Client: The target is a bacterial alpha-L-rhamnosidase C-terminal domain-containing protein: MVRRSHTYVLALNELWSGEFESEPYEVSWAGEALIFVRTLWSEGLETAQARVQISPDGVHWCDEGSIVELVPAPGMTFQRVDRFGGWLRLAGTLPAGASVKAIAYVVAKE

The starting nanobody, numbered sequentially, is: EVQLVESGGGVVQPGGSLRLSCVASRIIDRLEVAAWYRQTPGNQRDWLATIISEEVKLYADSVKGRFTVSRDNAKNTVYLQMNSLRPEDTALYYCRDFWRGYWGQGTLVTVSS

Here is the predicted structure of the unmutated complex.
């Protein structure tokens, strides 16, 4: 039996600066996920982190504890997460003067 | 036991083409999210391409337009089609499975006149 998977776009060519958050997705059906962040363009960035967040209702959020590193362009980073429930998103705060244009995906699997 | 097996490497002239295969063993349910890397002696593995789905494929700038990643679910195989090969493409090519984190043993590509 093949376990189902689905890919969600957390960010599509989004410019991140200051405080940022991705699109959230309801993934209570899934047991594990991969999160990819590709840095297409960056300015003033050495390193930063996108935090993986979870939510029971899509409105109130907690840090799950995992992070996806954000690296200067060109770059791509990823993280595996499991034992989450409800909703997933990325959130973070970039240093003053830093910005990133990002593409991000979450691949959720049953 | 070996979980991923790369094949299709060999010696080719500049401008030539090769297709690499990465076959997952039966202990991997399905090779879904996979990537290709390459490595020269003394250097880190360089990322080349990732297939997330048939609609979402990512490429490093150095190979974009020359390399194409694809998947055949029936054969549990991921391919790397390499066109317009250059001497600097000479390396050991590795396949990676993201869900379980396995790597293959590598297949050697040599591009020389």

Consultant: Every structure and binding outcome here is predicted, and none is measured.

Client: What does the binder change W99E do? This CDR3 tryptophan rests against target E32, A33, L34, V107 and K109.

Consultant: It is predicted to impair binding, leaving no reliable pose. Glutamate probably cannot replace the broad ring over this partly hydrophobic patch.

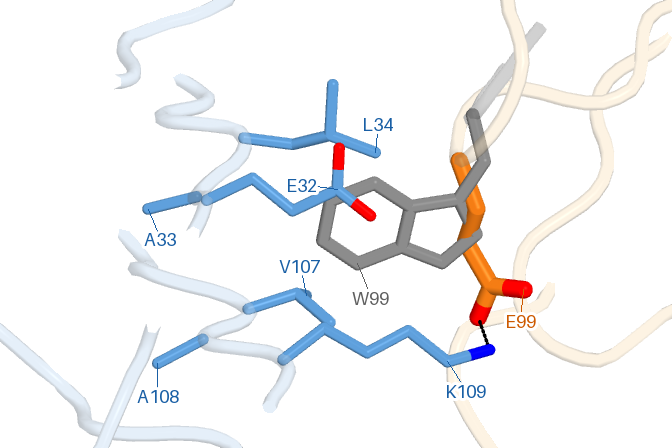
W99E beside target E32, L34, V107 and K109, with the old side chain gray, the new orange and target residues blue. The close-ups each come from a single predicted structure, whose polar contacts are dashed; the discussion ignores those that don't recur across predictions.

Client: And R96N, also in CDR3? The arginine lies against target F78, near the positive R80.

Consultant: The mutant comes out behind in the prediction, with uncertain placement. Arginine's long chain against F78 may be worth more than any repulsion costs.

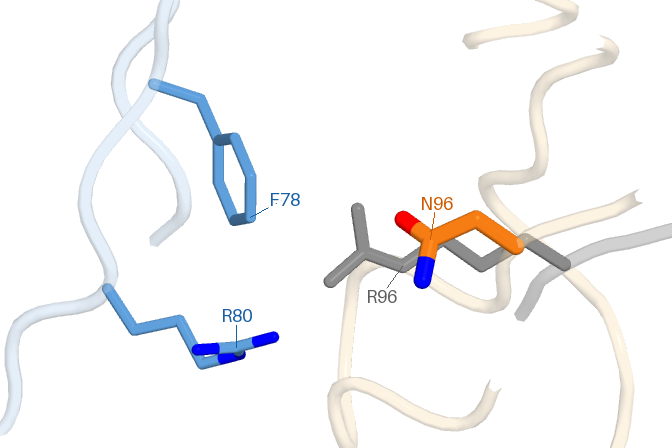
R96N beside target F78 and R80.

Client: What about W99N, a neutral replacement for the ring on target L34 and V107?

Consultant: It is far inferior by the score and docks unconvincingly. Lost ring surface, more than added charge, seems to be the problem here.

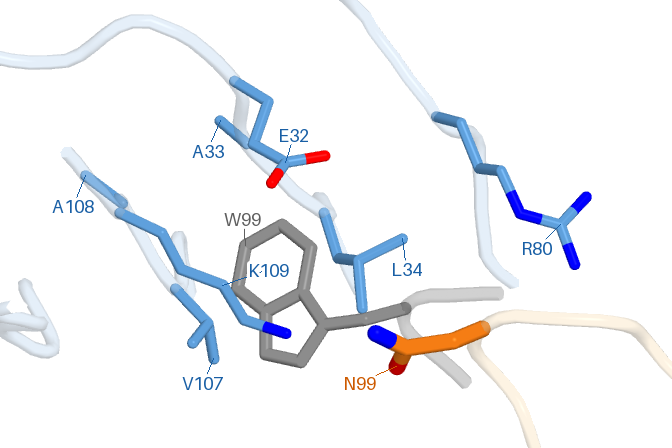
W99N beside target E32, L34, V107 and K109.

Client: Take E32D/R96W. The binder's E32, in CDR1, forms a salt bridge with target K109, and R96 touches target F78.

Consultant: The pair underperforms badly in silico, with no dependable pose. Aspartate may fall short or tryptophan may crowd the interface; their effects cannot be separated.

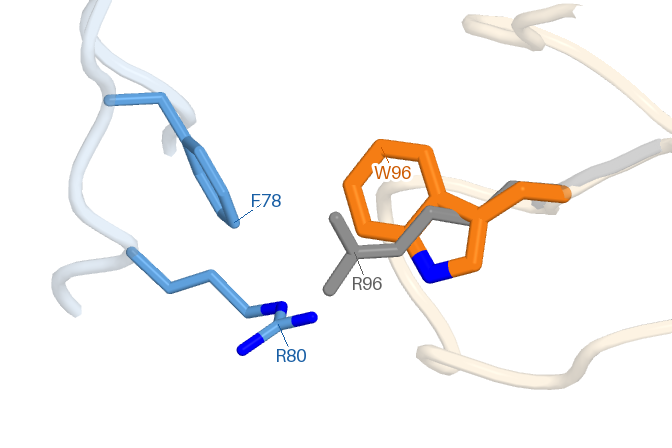
R96W laid onto the parent's pose, beside target F78 and R80.

Client: How does R100Y fare? This CDR3 arginine pairs with the target's E32 but sits near its R3.

Consultant: It outperforms the starting design in silico and becomes the parent. Tyrosine only grazes R3, while binder V33 gains contact with target V107, and binder I52 with target T7. Removing a positive charge near R3 plausibly outweighs the lost salt bridge.

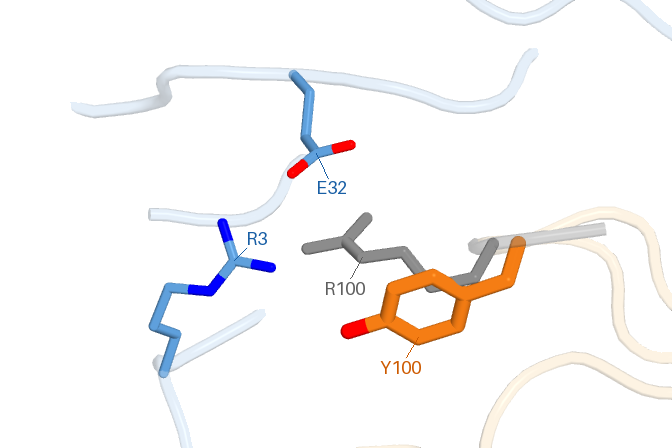
R100Y beside target R3 and E32.

Client: And E32K? The binder's glutamate now hydrogen-bonds to target S5 as well as pairing with K109.

Consultant: This mutant comes out far behind in the prediction, without a settled pose. Lysine likely turns attraction to K109 into repulsion.

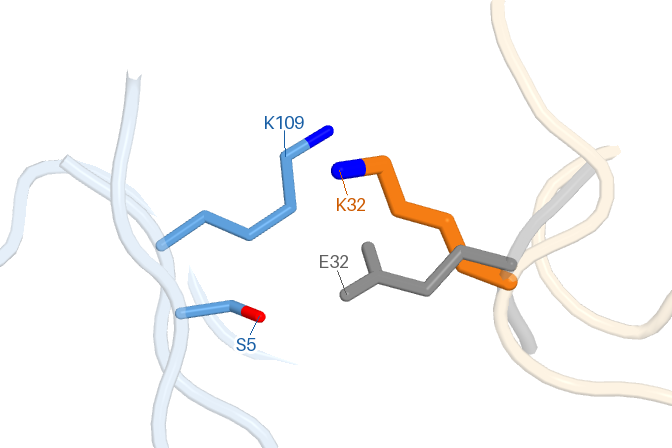
Binder E32K beside target S5 and K109.

Client: What of W99Q, where the ring still covers the target patch around L34 and V107?

Consultant: It is predicted to impair binding severely, and no trustworthy pose emerges. Like glutamate and asparagine, glutamine apparently offers too little flat, nonpolar surface.

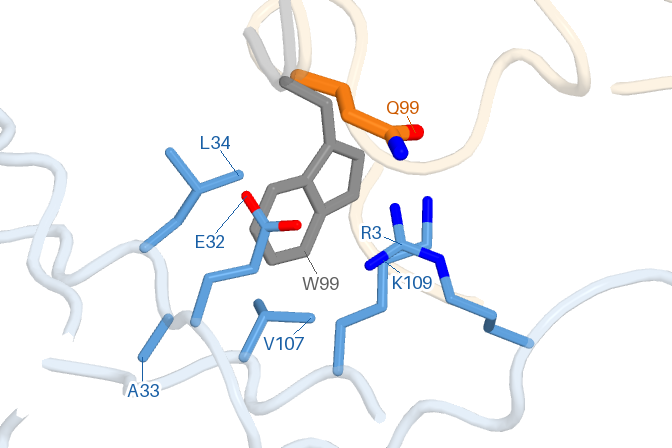
W99Q laid onto the parent's pose, beside target E32, L34, V107 and K109.

Client: Suppose E32L replaces the binder's link to target S5 and K109.

Consultant: The mutant is far inferior by the score, its placement unresolved. Leucine can make neither polar bond, suggesting that avoiding repulsion is not enough.

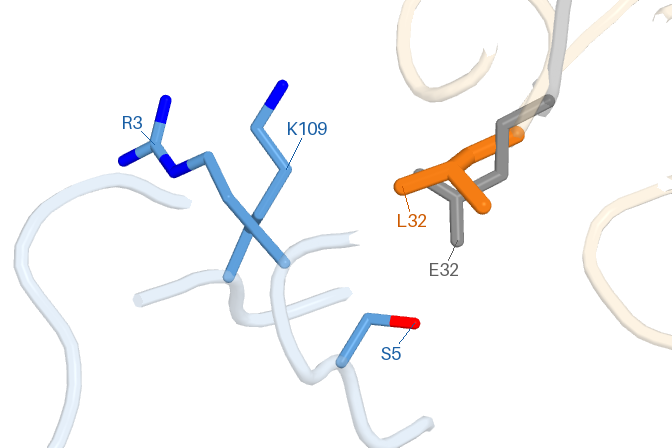
Binder E32L beside target R3, S5 and K109.

Client: What about V56L/F98W? V56 in CDR2 touches target Y105. F98 in CDR3 lies against target L34, F36 and F78, its backbone hydrogen-bonded to R80.

Consultant: Together they underperform heavily in silico, yielding no credible pose. Tryptophan might overfill the phenylalanine's site, but either change could be responsible.

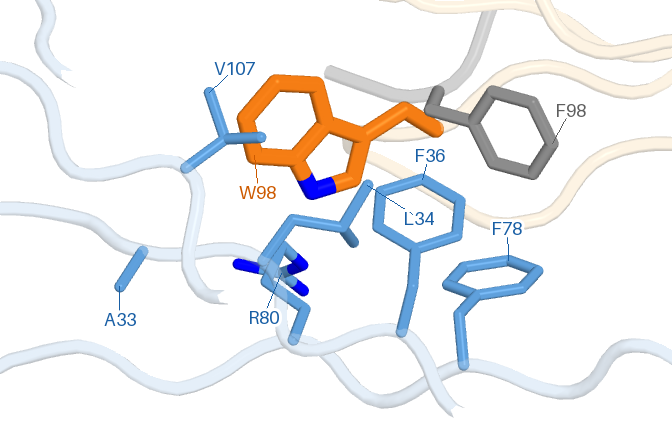
F98W beside target L34, F36, F78 and R80.

Client: And I52K? This CDR2 isoleucine sits against target T7, F36 and Y105.

Consultant: It is predicted to impair binding sharply, and the docking becomes uncertain. Burying a charge among those aromatic rings is probably costly.

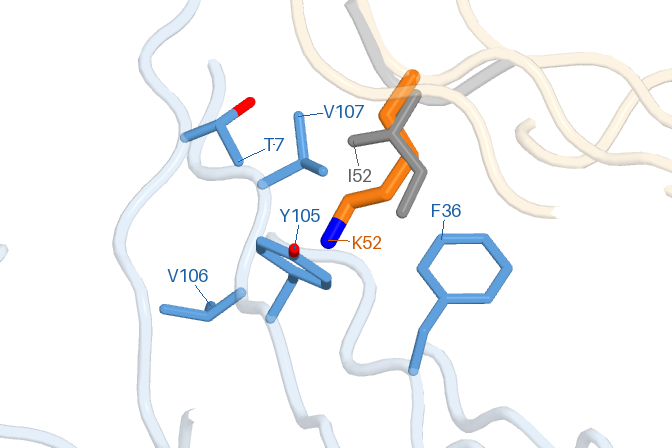
I52K laid onto the parent's pose, beside target T7, F36 and Y105.

Client: Consider I52L/V56F. I52 meets target T7, F36 and Y105, while V56 meets only Y105.

Consultant: This pair comes out ahead in the prediction and is carried forward. L52 contacts target F36, Y105 and V107, and F56 spans T7, V9 and Y105, although binder D61 loses its salt bridge to target R38. Wider coverage of the strands likely helps, but neither change can take sole credit.

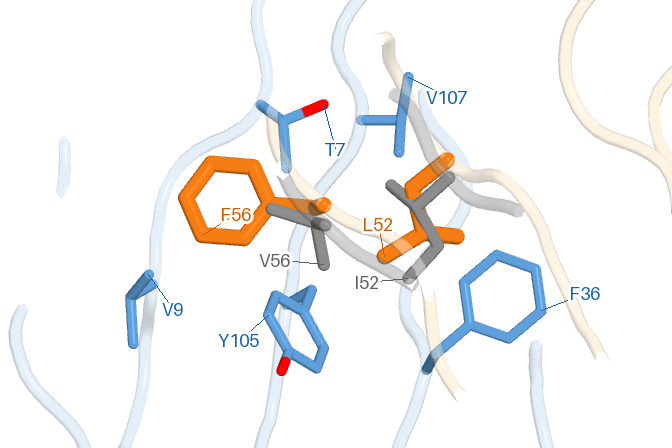
I52L/V56F beside target T7, V9, F36, Y105 and V107.

Client: What does F56L do to that ring's contact with target T7, V9 and Y105?

Consultant: By the score, the mutant is far inferior. Leucine keeps only Y105, and binder D29 loses a salt bridge to target K109. The ring's reach across the strands appears important.

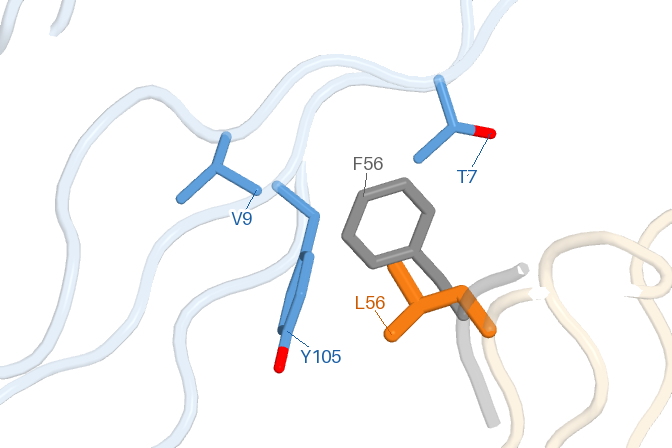
F56L beside target T7, V9 and Y105.

Client: And D29Y/F56L? D29 in CDR1 pairs with target R3 and K109, and F56 covers target T7, V9 and Y105.

Consultant: It also comes out far behind in the prediction. Y29 finds no lasting contact, and L56 again touches only Y105. F56L alone is enough for a large drop, so the effect of D29Y is unclear.

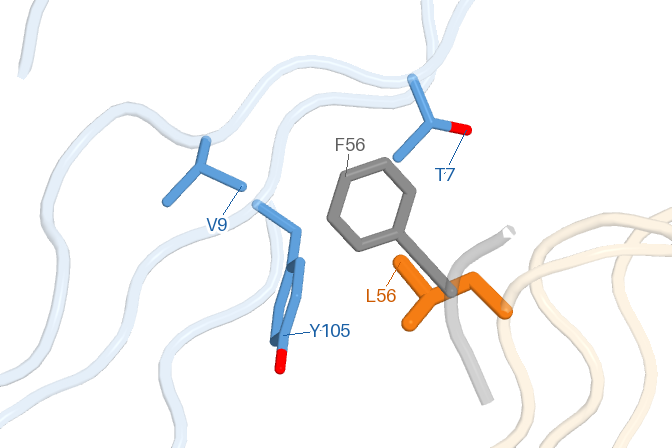
F56L, from D29Y/F56L, beside target T7, V9 and Y105.

Client: How about L52F, where leucine nestles against target F36, Y105 and V107?

Consultant: It underperforms markedly in silico, with no convincing pose. Since isoleucine and leucine both fit, the rigid ring is probably too bulky.

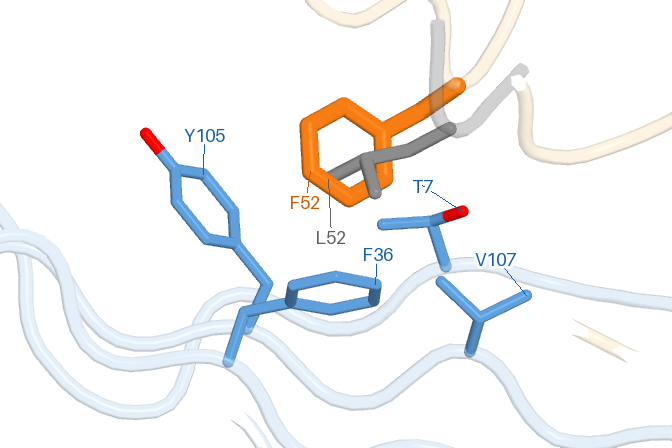
L52F beside target T7, F36, Y105 and V107.

Client: What happens with Y100E? In this parent the tyrosine just brushes target R80.

Consultant: The mutant is about level by the score, so the parent stays. E100 holds no steady contact, suggesting the ring contributes little. Binder D29 loses its salt bridges to target R3 and K109, and binder E32 its bridge to K109; the contacts don't explain why this costs so little.

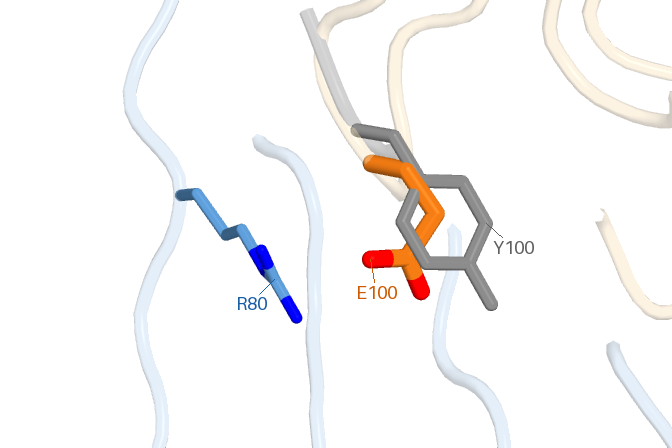
Y100E beside target R80.

Client: And Y100N, at that same glancing contact with target R80?

Consultant: Predicted binding is essentially unchanged, and Y100 stays. Asparagine makes no persistent contact, and the same salt bridges disappear. The earlier gain here probably comes from removing arginine.

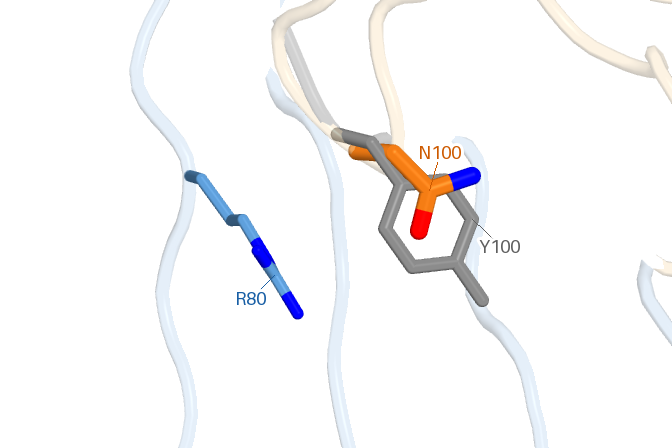
Y100N beside target R80.

Client: What about T50I? This CDR2 threonine scarcely reaches target M76.

Consultant: It is predicted to improve binding and becomes the parent. Isoleucine settles against M76, likely a better nonpolar partner for methionine. Binder D61 regains its bridge to target R38, while binder D29 loses its bridges to target R3 and K109, and binder E32 its bond to target S5.

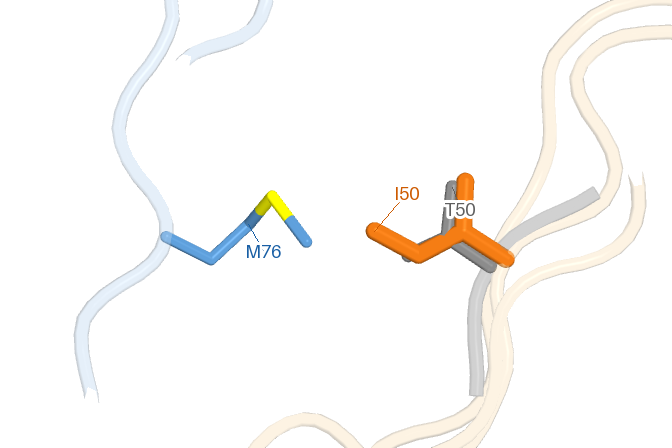
T50I beside target M76.

Client: And F56R, replacing the ring on target T7, V9 and Y105?

Consultant: The mutant is inferior by the score. Arginine retains only Y105, though binder W99 gains contact with target V107. Like leucine, it seems unable to cover T7 and V9.

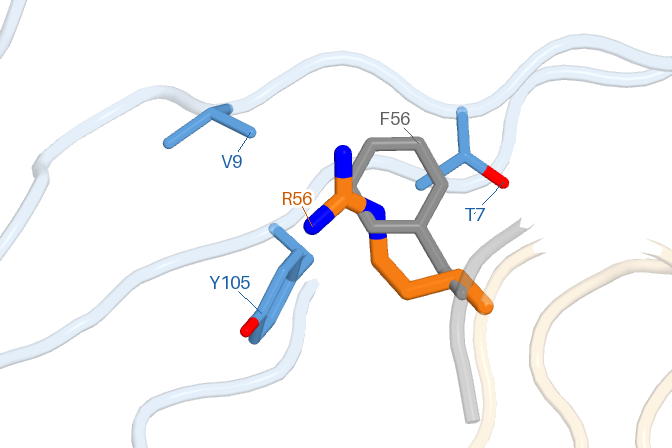
F56R beside target T7, V9 and Y105.

Client: Which design is best overall?

Consultant: T50I/I52L/V56F/R100Y, which comes out far ahead of the start in the prediction, with a confidently modelled interface: EVQLVESGGGVVQPGGSLRLSCVASRIIDRLEVAAWYRQTPGNQRDWLAIILSEEFKLYADSVKGRFTVSRDNAKNTVYLQMNSLRPEDTALYYCRDFWYGYWGQGTLVTVSS

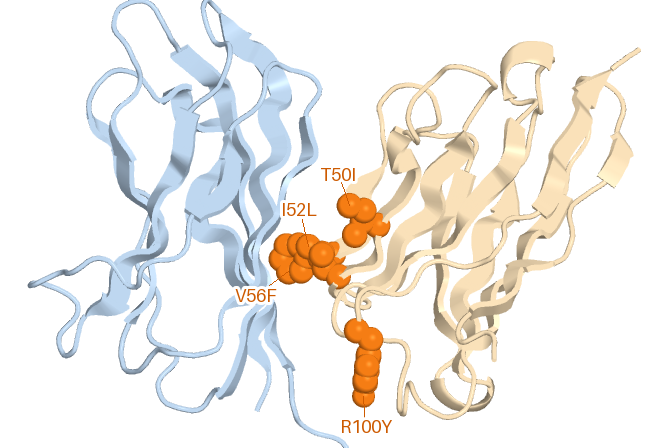
The final complex, with the target pale blue, the binder pale orange and changed side chains as orange spheres.

Client: What does this target want from a binder?

Consultant: The predictions favor hydrophobic coverage of its strands. In CDR3, that means binder W99 over target A33, L34 and K109, F98 against target L34, F36 and F78, and the long R96 on target F78. In CDR2, they favor isoleucine at 50 for target M76, a branched aliphatic residue at 52 for target F36 and Y105, and phenylalanine at 56 to reach target T7 and V9.

Binder E32 and D61 supply negative partners for target K109 and R38, while D29's salt bridges appear dispensable. Position 100 accepts tyrosine, glutamate or asparagine.

The predictions argue against arginine at 100, smaller polar residues at 96 or 99, lysine or leucine at 32, lysine or phenylalanine at 52, and leucine or arginine at 56.